# Mutating a minibinder against ribosomal silencing factor RsfS

The target was ribosomal silencing factor RsfS from Chloroflexota.

Target sequence: MRRAAAAAGASRRDVRLDGLQLAREVVDALVDRQASDVVLLDLQGLSTFTDYFVIASADSERQLRALVEAVDEVSASHDGSRRSNRPRWEGRNEDGWRLADLGDTVVHIFAVEQRAYYNLEGLWRRAREVVHIQ

Starting binder sequence: QLFFKFKFENLTTSSLFEYFFQLNIEYSRELRRTKDKDKELYKLYLKEAVEELKDVAEEVDRRFPDGADKPKRKFMIAIIRSFLRSLKKLQ

Here is the predicted structure of the unmutated complex.
């Protein structure tokens, strides 16, 4: 288990793997539910407040709800998310945006028009795009 | 109230949101530079970052009283709140 393998030599790698692993699992779950324009931004080196942003578009309120459920599923199944069994969600589906704070990863799900309106990616254009799935 | 008036007097709401993002970048740089070099200065920057984000959140509330431009206010507050939670975990 992680605790048994938690010798000092593995701790730095475990922290990085956990954060990026969760972010990639979120990306996969969103893509599996046909989210569009899924972007994973690496904010390390720009922000110490969070390590990754995952940003995705939903074509409808129904799809937005499904994407929220997918993120909840990933968060619940990930060992690091047990301390907060449910993500702290902000926004409402009818607002056209939802935000989940998963700790090292923050997930933003937008209706297409709201994504352009808030231009969150433009504010973080210096961040490296680890993933970009159209 | 008077302090916030002077601090944000010349910022549009759009510029206030950009100011928030610049705060994130600038404090992140200082926190990274001091984390292993100066523990007391690192703690000071954490405290200042929390206070600055709270100031921005209060200014957002002042500019969007009771329903004006509600979705934009909610979104800005949600992002600020997320960053505040992250900073508290570093303390």
């Amino acid at each position: 288990m992680r605790r048994a393998a938690a010798a000092a030599g593995a701790s730095r790698r475990d922290v990085r793997l956990d954060g990026l692993q969760l972010a990639r699992e979120v990306v996969d779950a969103l893509v599996d539910r046909q989210a569009s324009d899924v972007v994973l931004l690496d904010l390390q080196g720009l922000s110490t407040f969070t390590d990754y942003f995952v940003i995705a578009s939903a074509d409808s309120e129904r799809q937005l709800r499904a994407l929220v459920e997918a993120v909840d599923e990933v968060s619940a199944s990930h060992d690091g998310s047990r301390r907060s069994n449910r993500p702290r969600w902000e926004g409402r589906n009818e607002d056209g945006w939802r935000l989940a704070d998963l700790g090292d990863t923050v997930v933003h799900i937008f209706a297409v028009e709201q994504r352009a309106y808030y231009n969150l990616e433009g504010l973080w254009r210096r961040a490296r795009e680890v993933v970009h799935i159209q | 109230q008077l302090f916030f008036k002077f601090k944000f007097e010349n910022l549009t709401t759009s510029s206030l949101f950009e100011y928030f993002f610049q705060l994130n970048i600038e404090y992140s740089r200082e926190l990274r530079r001091t984390k292993d070099k100066d523990k007391e200065l690192y703690k000071l920057y954490l405290k200042e970052a929390v206070e600055e984000l709270k100031d921005v959140a209060e200014e957002v509330d002042r500019r969007f009283p009771d329903g004006a431009d509600k979705p934009k206010r909610k979104f800005m507050i949600a992002i600020i709140r997320s960053f505040l939670r992250s900073l508290k975990k570093l303390q």

All structures and binding outcomes here are predictions, with no measured affinities behind them.

## Ser28Thr

Ser28, on the binder's second helix, lay against the target's Ser47 and Thr48 and hydrogen-bonded to the Thr48 backbone. The threonine mutant ranked lower than the starting design, which remained the baseline. No reliable bound structure emerged. Threonine keeps the hydroxyl but adds a methyl branch, which may have been awkward so close to the target loop.

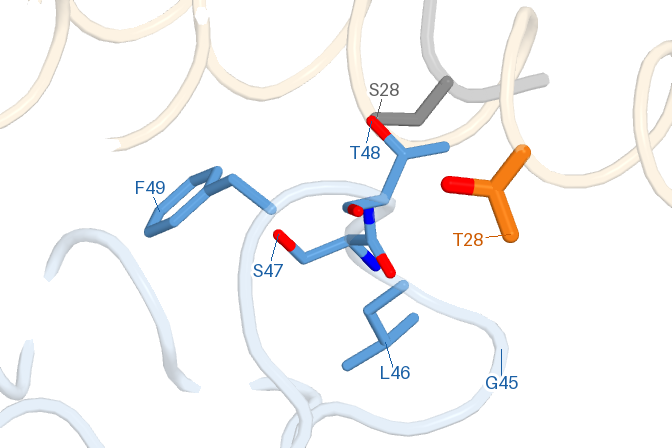
Ser28Thr beside target residues Gly45 through Phe49, with the old side chain in gray, the new one in orange and the target in blue. In every panel, a dashed line is a polar contact in that particular model; the text follows the consensus of the predictions, so the two can differ.

## Phe17Leu, Asn24Asp and Lys72Asp

On the binder's second helix, Phe17 touched target Leu123, while Asn24 hydrogen-bonded to target Ser47 and contacted Phe49 and Trp124. Lys72, on its fourth helix, rested on target Tyr117. The calculation favored this mutant, and it became the baseline.

Leu17 kept the Leu123 contact. Asp24 hydrogen-bonded to Ser47 and to both the side chain and backbone of Thr48, although binder Ser28 lost its bond to that backbone. Asp72 bonded to Tyr117 and Tyr118. Carboxylates accept hydrogen bonds well from hydroxyls, which plausibly helped, but no single mutation could be credited.

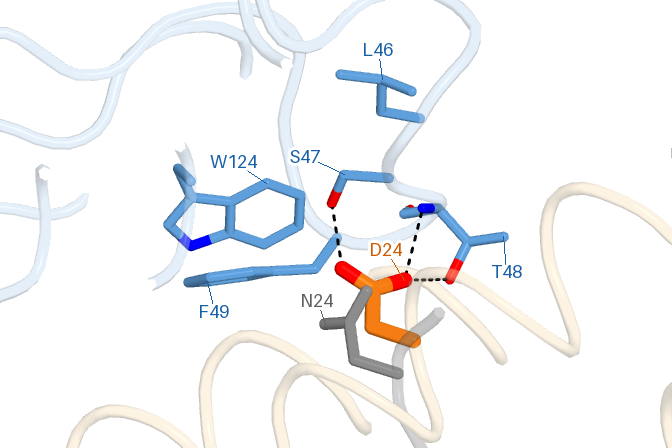
Asn24Asp with target Leu46, Ser47, Thr48, Phe49 and Trp124.

## Phe75Leu

The binder's Phe75, on the fourth helix, sat among target Trp97, His108, Phe110, Tyr118 and Leu120. With leucine there, the design ranked far lower and could not be placed on the target with confidence. Leucine is hydrophobic too, but this largely aromatic pocket probably needed the broad, flat face of a ring.

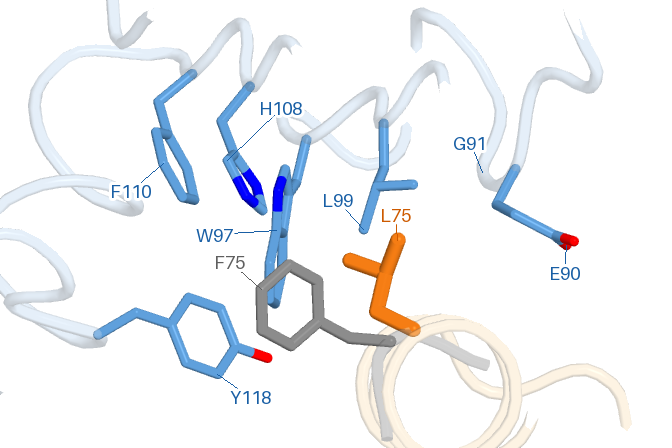
Phe75Leu amid target residues including Trp97, Leu99, His108, Phe110 and Tyr118.

## Ser86Leu

Near the binder's C-terminus, Ser86 touched target Phe49 and hydrogen-bonded to its backbone. Leucine was strongly disfavored, and the model found no dependable binding mode. A leucine side chain cannot make that bond, and it may also have been too bulky to sit so near the target's main chain.

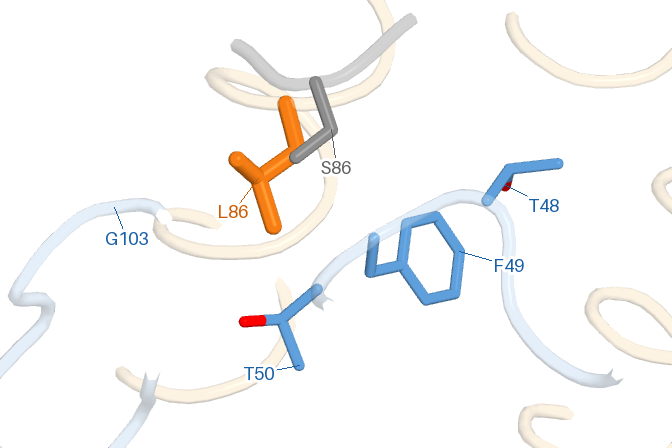
Ser86Leu next to target Thr48, Phe49, Thr50 and Gly103.

## Asp69Gly

Asp69, in a binder loop just before the fourth helix, formed a salt bridge with target Arg92. The glycine mutant ranked lower and was set aside. Gly69 had no consistent partner, and the binder's Arg81 salt bridge to target Glu90 and Ser86 bond to target Phe49 also disappeared. Losing the charge pair, loosening the loop, or both could have shifted the helix that followed.

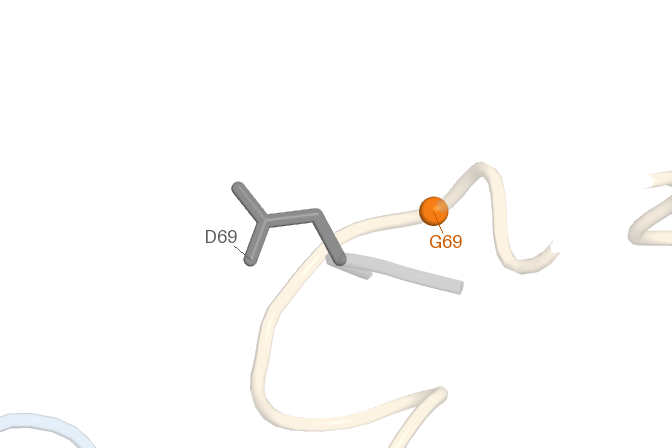
Asp69Gly, with the old binder overlaid on the new pose and no target residue near enough to be drawn.

## Pro71Asp, Lys74Ser and Arg85Lys

Along the binder's fourth helix, Pro71 touched target Asp95. Lys74 paired with that same aspartate, leaned on target Trp97 and sat near the like charge of Arg92. Arg85 paired with target Asp101, close to Arg88.

This combination ranked far below the baseline and gave no trustworthy complex. Putting an acid beside Asp95 while removing its lysine partner would be expected to cause repulsion, though the mutations were not tested separately.

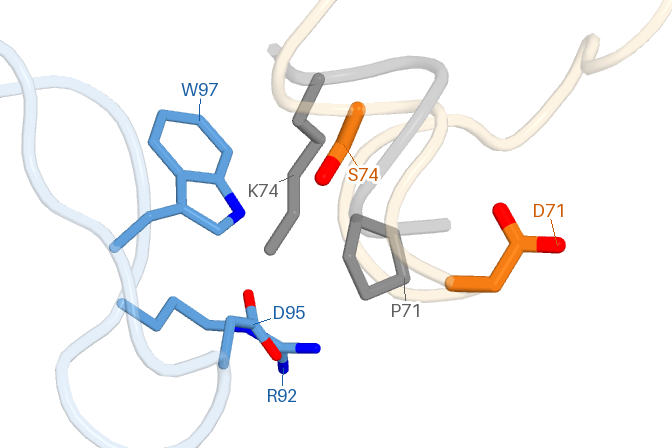
Pro71Asp and Lys74Ser near target Arg92, Asp95 and Trp97.

## Phe75Trp

Here tryptophan replaced the binder phenylalanine that contacted target Trp97, His108, Phe110, Tyr118 and Leu120. The calculation disfavored it, though less severely than leucine. Trp75 retained the pocket contacts except the one with His108. An aromatic ring apparently preserved the binding mode, but the larger indole seemed to fit less neatly.

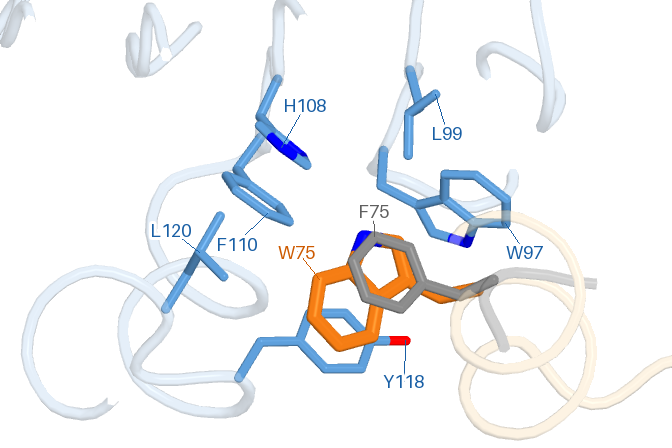
Phe75Trp with target Trp97, Leu99, His108, Phe110, Tyr118 and Leu120.

## Phe83Gly

In the baseline, the binder's fourth-helix Phe83 lay against target Phe49. Replacing it with glycine raised the ranking, and the mutation was carried forward.

Gly83 only grazed Phe49, but binder Phe20 and Asp24 now contacted that ring, while Asp24 gave up its bond to the target's Thr48 side chain. Glycine usually destabilizes a helix, so the gain may have come from making room for Phe49 to settle against the second helix.

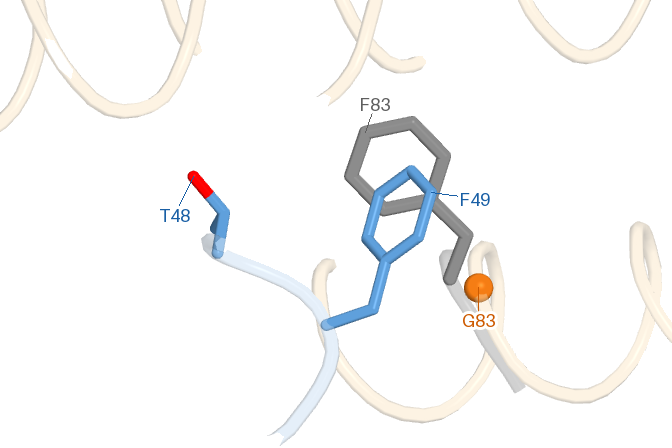
Phe83Gly beside target Thr48 and Phe49.

## Arg81Lys

Arg81, also on the binder's fourth helix, made a salt bridge with target Glu90. Lysine ranked higher and joined the baseline. It kept the bridge, despite lying near the positive charge of target Arg88, and neighboring binder Ser82 gained contact with target Asp101. The slimmer side chain may have let the helix seat better, but the contacts offered no clear explanation.

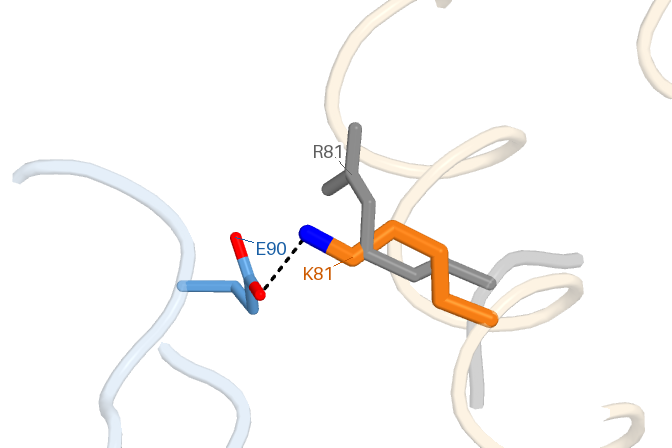
Arg81Lys and target Glu90.

## Ala78Ser

The methyl group of binder Ala78, midway along the fourth helix, was tucked against target Glu90 and Trp97. Serine was disfavored, so alanine stayed. Ser78 kept both contacts and added a hydrogen bond to Glu90, but the salt bridge from binder Asp69 to target Arg92 was lost. The new bond perhaps failed to repay the cost of partly burying a hydroxyl beside tryptophan.

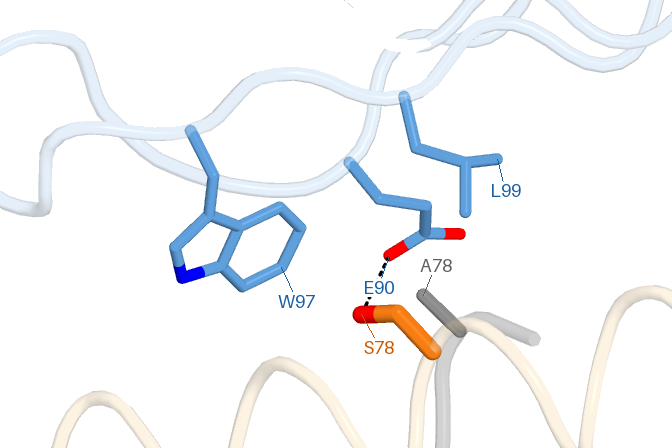
Ala78Ser with target Glu90, Trp97 and Leu99.

## Phe75Asn

This mutation put a small amide in place of the binder ring enclosed by target Trp97, His108, Phe110, Tyr118 and Leu120. The ranking fell sharply. Asn75 contacted target Glu90, Trp97 and Leu99 and hydrogen-bonded to the backbones of Gly91 and Trp97, leaving the rest of the pocket untouched. Binder Phe21 also lost target Leu120. As with leucine, a smaller, nonaromatic side chain seemed unable to fill the site, and new hydrogen bonds did not compensate.

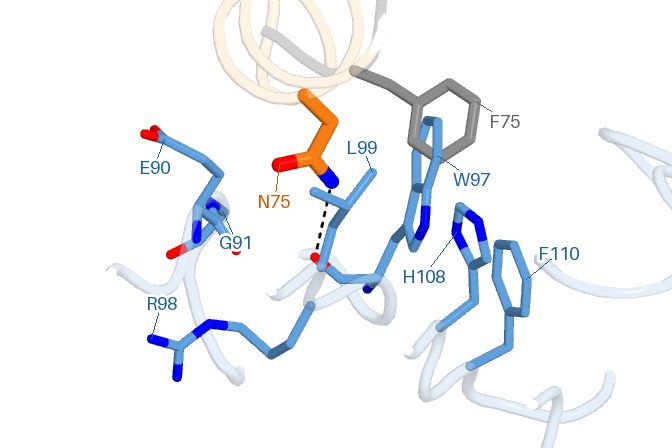
Phe75Asn among target residues including Glu90, Gly91, Trp97, Leu99, His108 and Phe110.

## Leu31Ser, Asp69Trp and Lys81Tyr

Binder Leu31, on the second helix, touched target Thr48, while Asp69 and Lys81 formed salt bridges with target Arg92 and Glu90, respectively. The calculation strongly disfavored the mutant and left its placement uncertain. Exchanging charged partners for bulky aromatics may have been costly, as may shrinking the leucine, but their shares could not be separated.

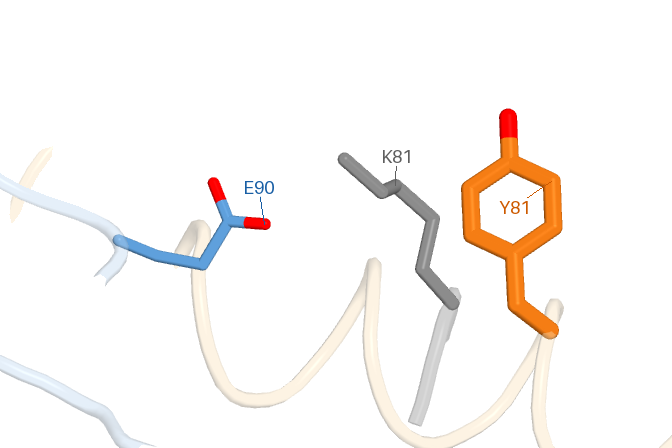
Lys81Tyr near target Glu90, with the mutant overlaid on the baseline's pose.

## Asp24Thr, Lys74Phe and Ile79Val

The binder's Asp24 hydrogen-bonded to target Ser47 and the Thr48 backbone, and touched Phe49 and Trp124. Lys74 paired with target Asp95 and lay on Trp97, while fourth-helix Ile79 contacted target Leu99. Together these mutations ranked far lower, with no convincing docked structure. Both contacting helices lost a charged group and position 79 lost some bulk, so any of the changes could have been responsible.

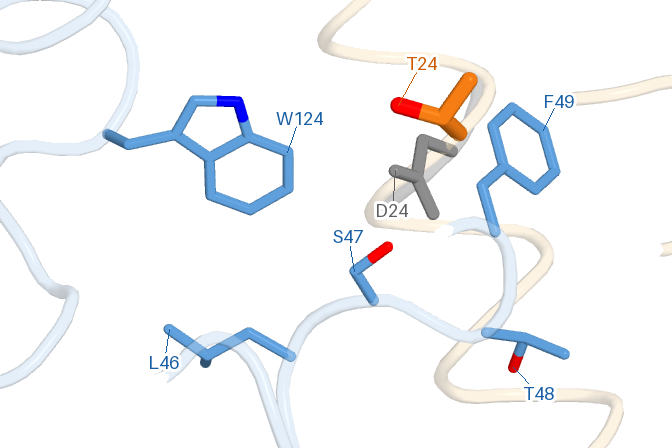
Asp24Thr near target Leu46 through Phe49 and Trp124, with the mutant overlaid on the baseline's pose.

## Arg32Val

Toward the end of the binder's second helix, Arg32 reached target Gly45 and hydrogen-bonded to its backbone. Valine left the ranking essentially unchanged, and arginine was retained. Val32 merely brushed target Thr48. Elsewhere, binder Leu17 gained contact with target Tyr118, and Asp24 lost its Thr48 backbone bond. The arginine's bond probably contributed little, as is common at an interface edge where water competes.

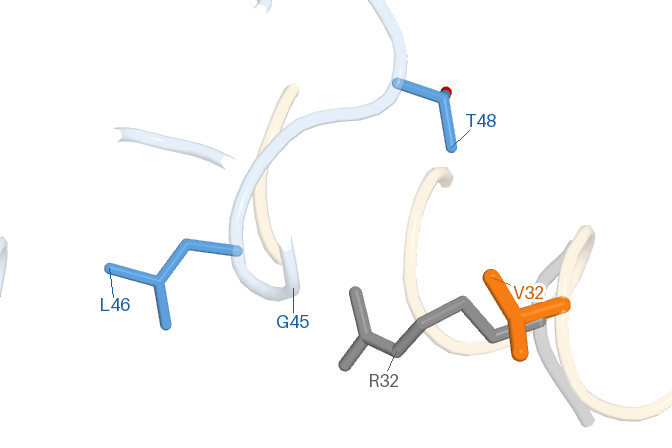
Arg32Val beside target Gly45, Leu46 and Thr48.

## Phe21Asn

Phe21, on the binder's second helix, nestled against target Phe53, Leu120, Leu123 and Trp124. Asparagine sent the design far down the ranking, and no credible complex was predicted. A short polar amide would cover little of this hydrophobic patch and find few hydrogen-bond partners there, suggesting that Phe21 was another anchor.

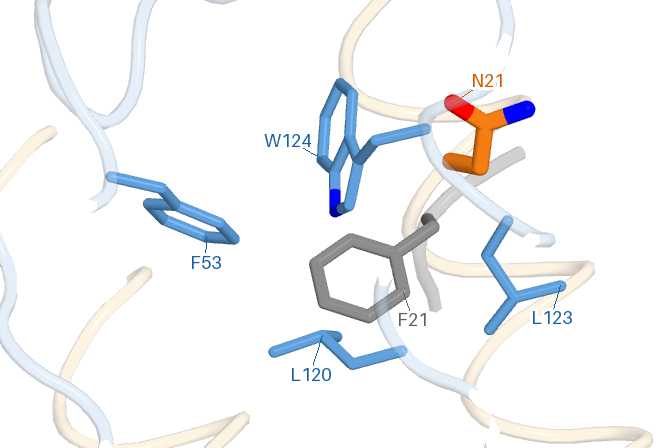
Phe21Asn with target Phe53, Leu120, Leu123 and Trp124.

## Asp72Ala

Binder Asp72 hydrogen-bonded to target Tyr117 and Tyr118 and also rested against Tyr117. The alanine mutant ranked below the baseline. Ala72 made only glancing contact with Tyr118, and binder Asp69 lost its salt bridge to target Arg92. This isolated change suggested that the carboxylate helped hold the start of the fourth helix against the tyrosines.

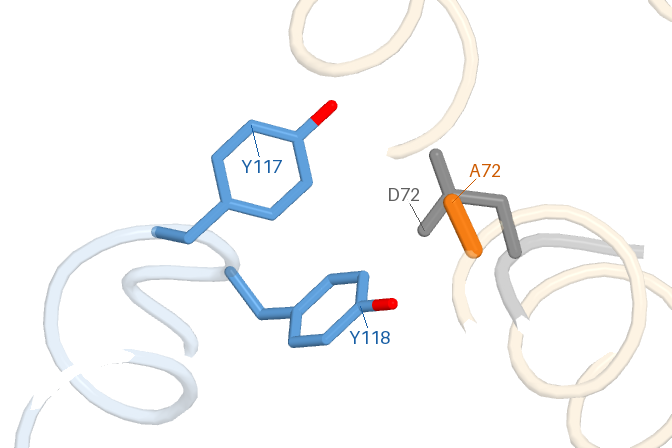
Asp72Ala next to target Tyr117 and Tyr118.

## Ile79Leu

The binder's Ile79 contacted Leu99 on a target strand. Its isomer leucine was favored and entered the baseline. Leu79 touched the same residue, while binder Leu17 and Asp72 both gained packing against target Tyr118 and Ser82 lost some against target Asp101. Leucine branches farther from the backbone and suits helices better, either of which might have improved the fit.

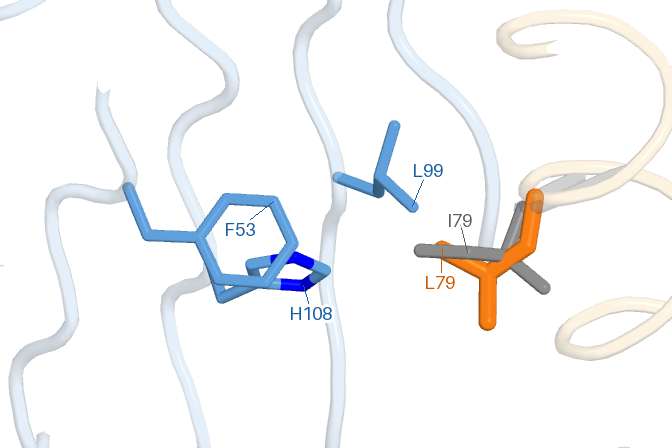
Ile79Leu with target Phe53, Leu99 and His108.

## Ser28Ala

By this point, binder Ser28 touched target Ser47 and Thr48 and hydrogen-bonded to both the backbone and side chain of Thr48. Alanine ranked about level with serine and was not adopted. Ala28 kept the packing without the hydrogen bonds. Taken with the threonine result on the starting design, this suggested that small size mattered more here than the hydroxyl.

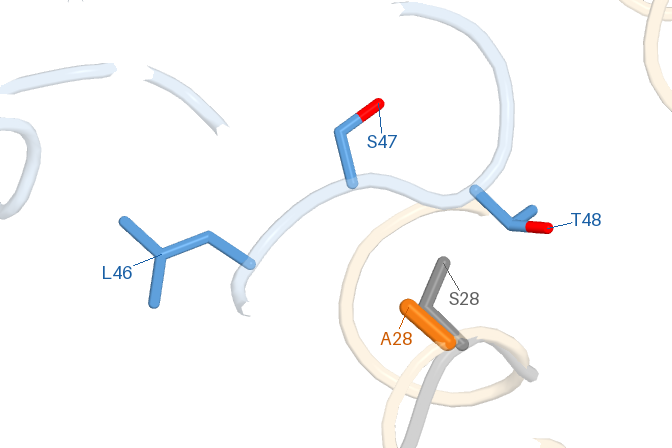
Ser28Ala beside target Leu46, Ser47 and Thr48.

## Ser82Val

Ser82, on the binder's fourth helix, hydrogen-bonded to target Asp101. The valine mutant ranked higher and became the baseline. Val82 packed against Asp101 instead, and binder Ser28 lost its hydrogen bonds to target Thr48. With target Phe49, Leu99 and Val106 nearby, a nonpolar side chain may have suited the surroundings better, although no steady contact with those residues appeared.

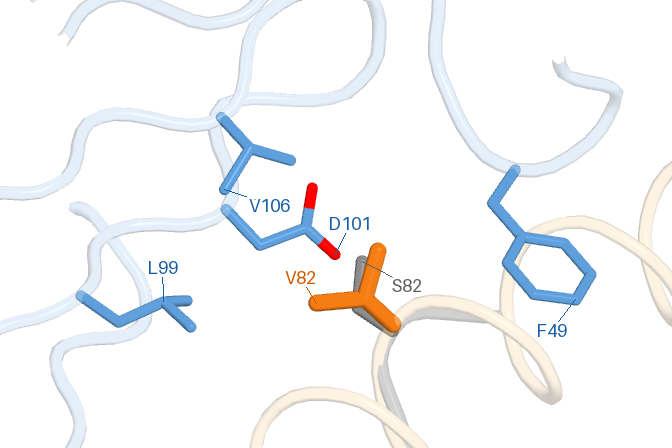
Ser82Val among target Phe49, Leu99, Asp101 and Val106.

## The resulting design

The best design carried Phe17Leu, Asn24Asp, Lys72Asp, Ile79Leu, Arg81Lys, Ser82Val and Phe83Gly. It ranked far above the starting binder, and its interface was predicted with confidence.

Final binder sequence: QLFFKFKFENLTTSSLLEYFFQLDIEYSRELRRTKDKDKELYKLYLKEAVEELKDVAEEVDRRFPDGADKPDRKFMIALIKVGLRSLKKLQ

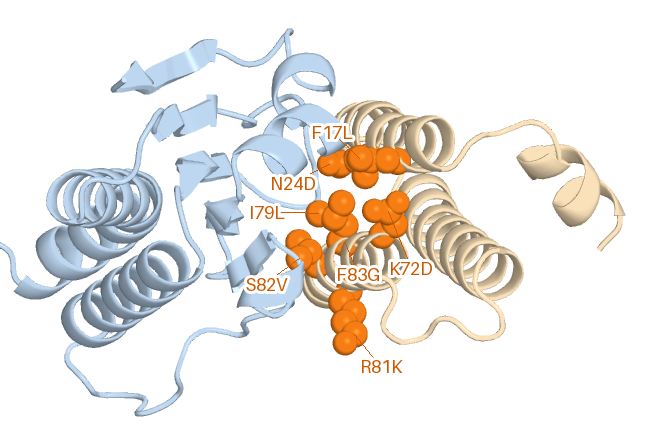
The whole final complex, with the target in pale blue, the binder in pale orange and side chains that differ from the start as orange spheres.

## What the predictions favor against RsfS

The predictions favored a phenylalanine anchor on each contacting helix: binder Phe75 in the pocket around target Trp97, Phe110 and Tyr118, and Phe21 on the patch around target Leu120, Leu123 and Trp124. Smaller or polar replacements were strongly disfavored, and even tryptophan ranked lower at position 75. Nonpolar Ala78, Leu79 and Val82 were preferred along the target surface running from Trp97 to Asp101.

Around the target loop from Ser47 to Phe49, the calculation preferred compact binder residues: serine or alanine at 28, glycine at 83 and serine at 86. Added bulk was disfavored at 28 and 86, whereas position 32 tolerated valine.

The favored polar contacts included binder Asp72 with the target tyrosines and Lys81 with target Glu90. Asp69 ranked above glycine, although its salt bridge was absent from the final model. Binder Asp24 at the target loop, Lys74 opposite Asp95 and Arg85 opposite Asp101 also looked worth keeping, but were only changed alongside other residues. Extra hydrogen bonds alone did not raise the ranking at 75 or 78, where the predictions favored nonpolar side chains of fitting size.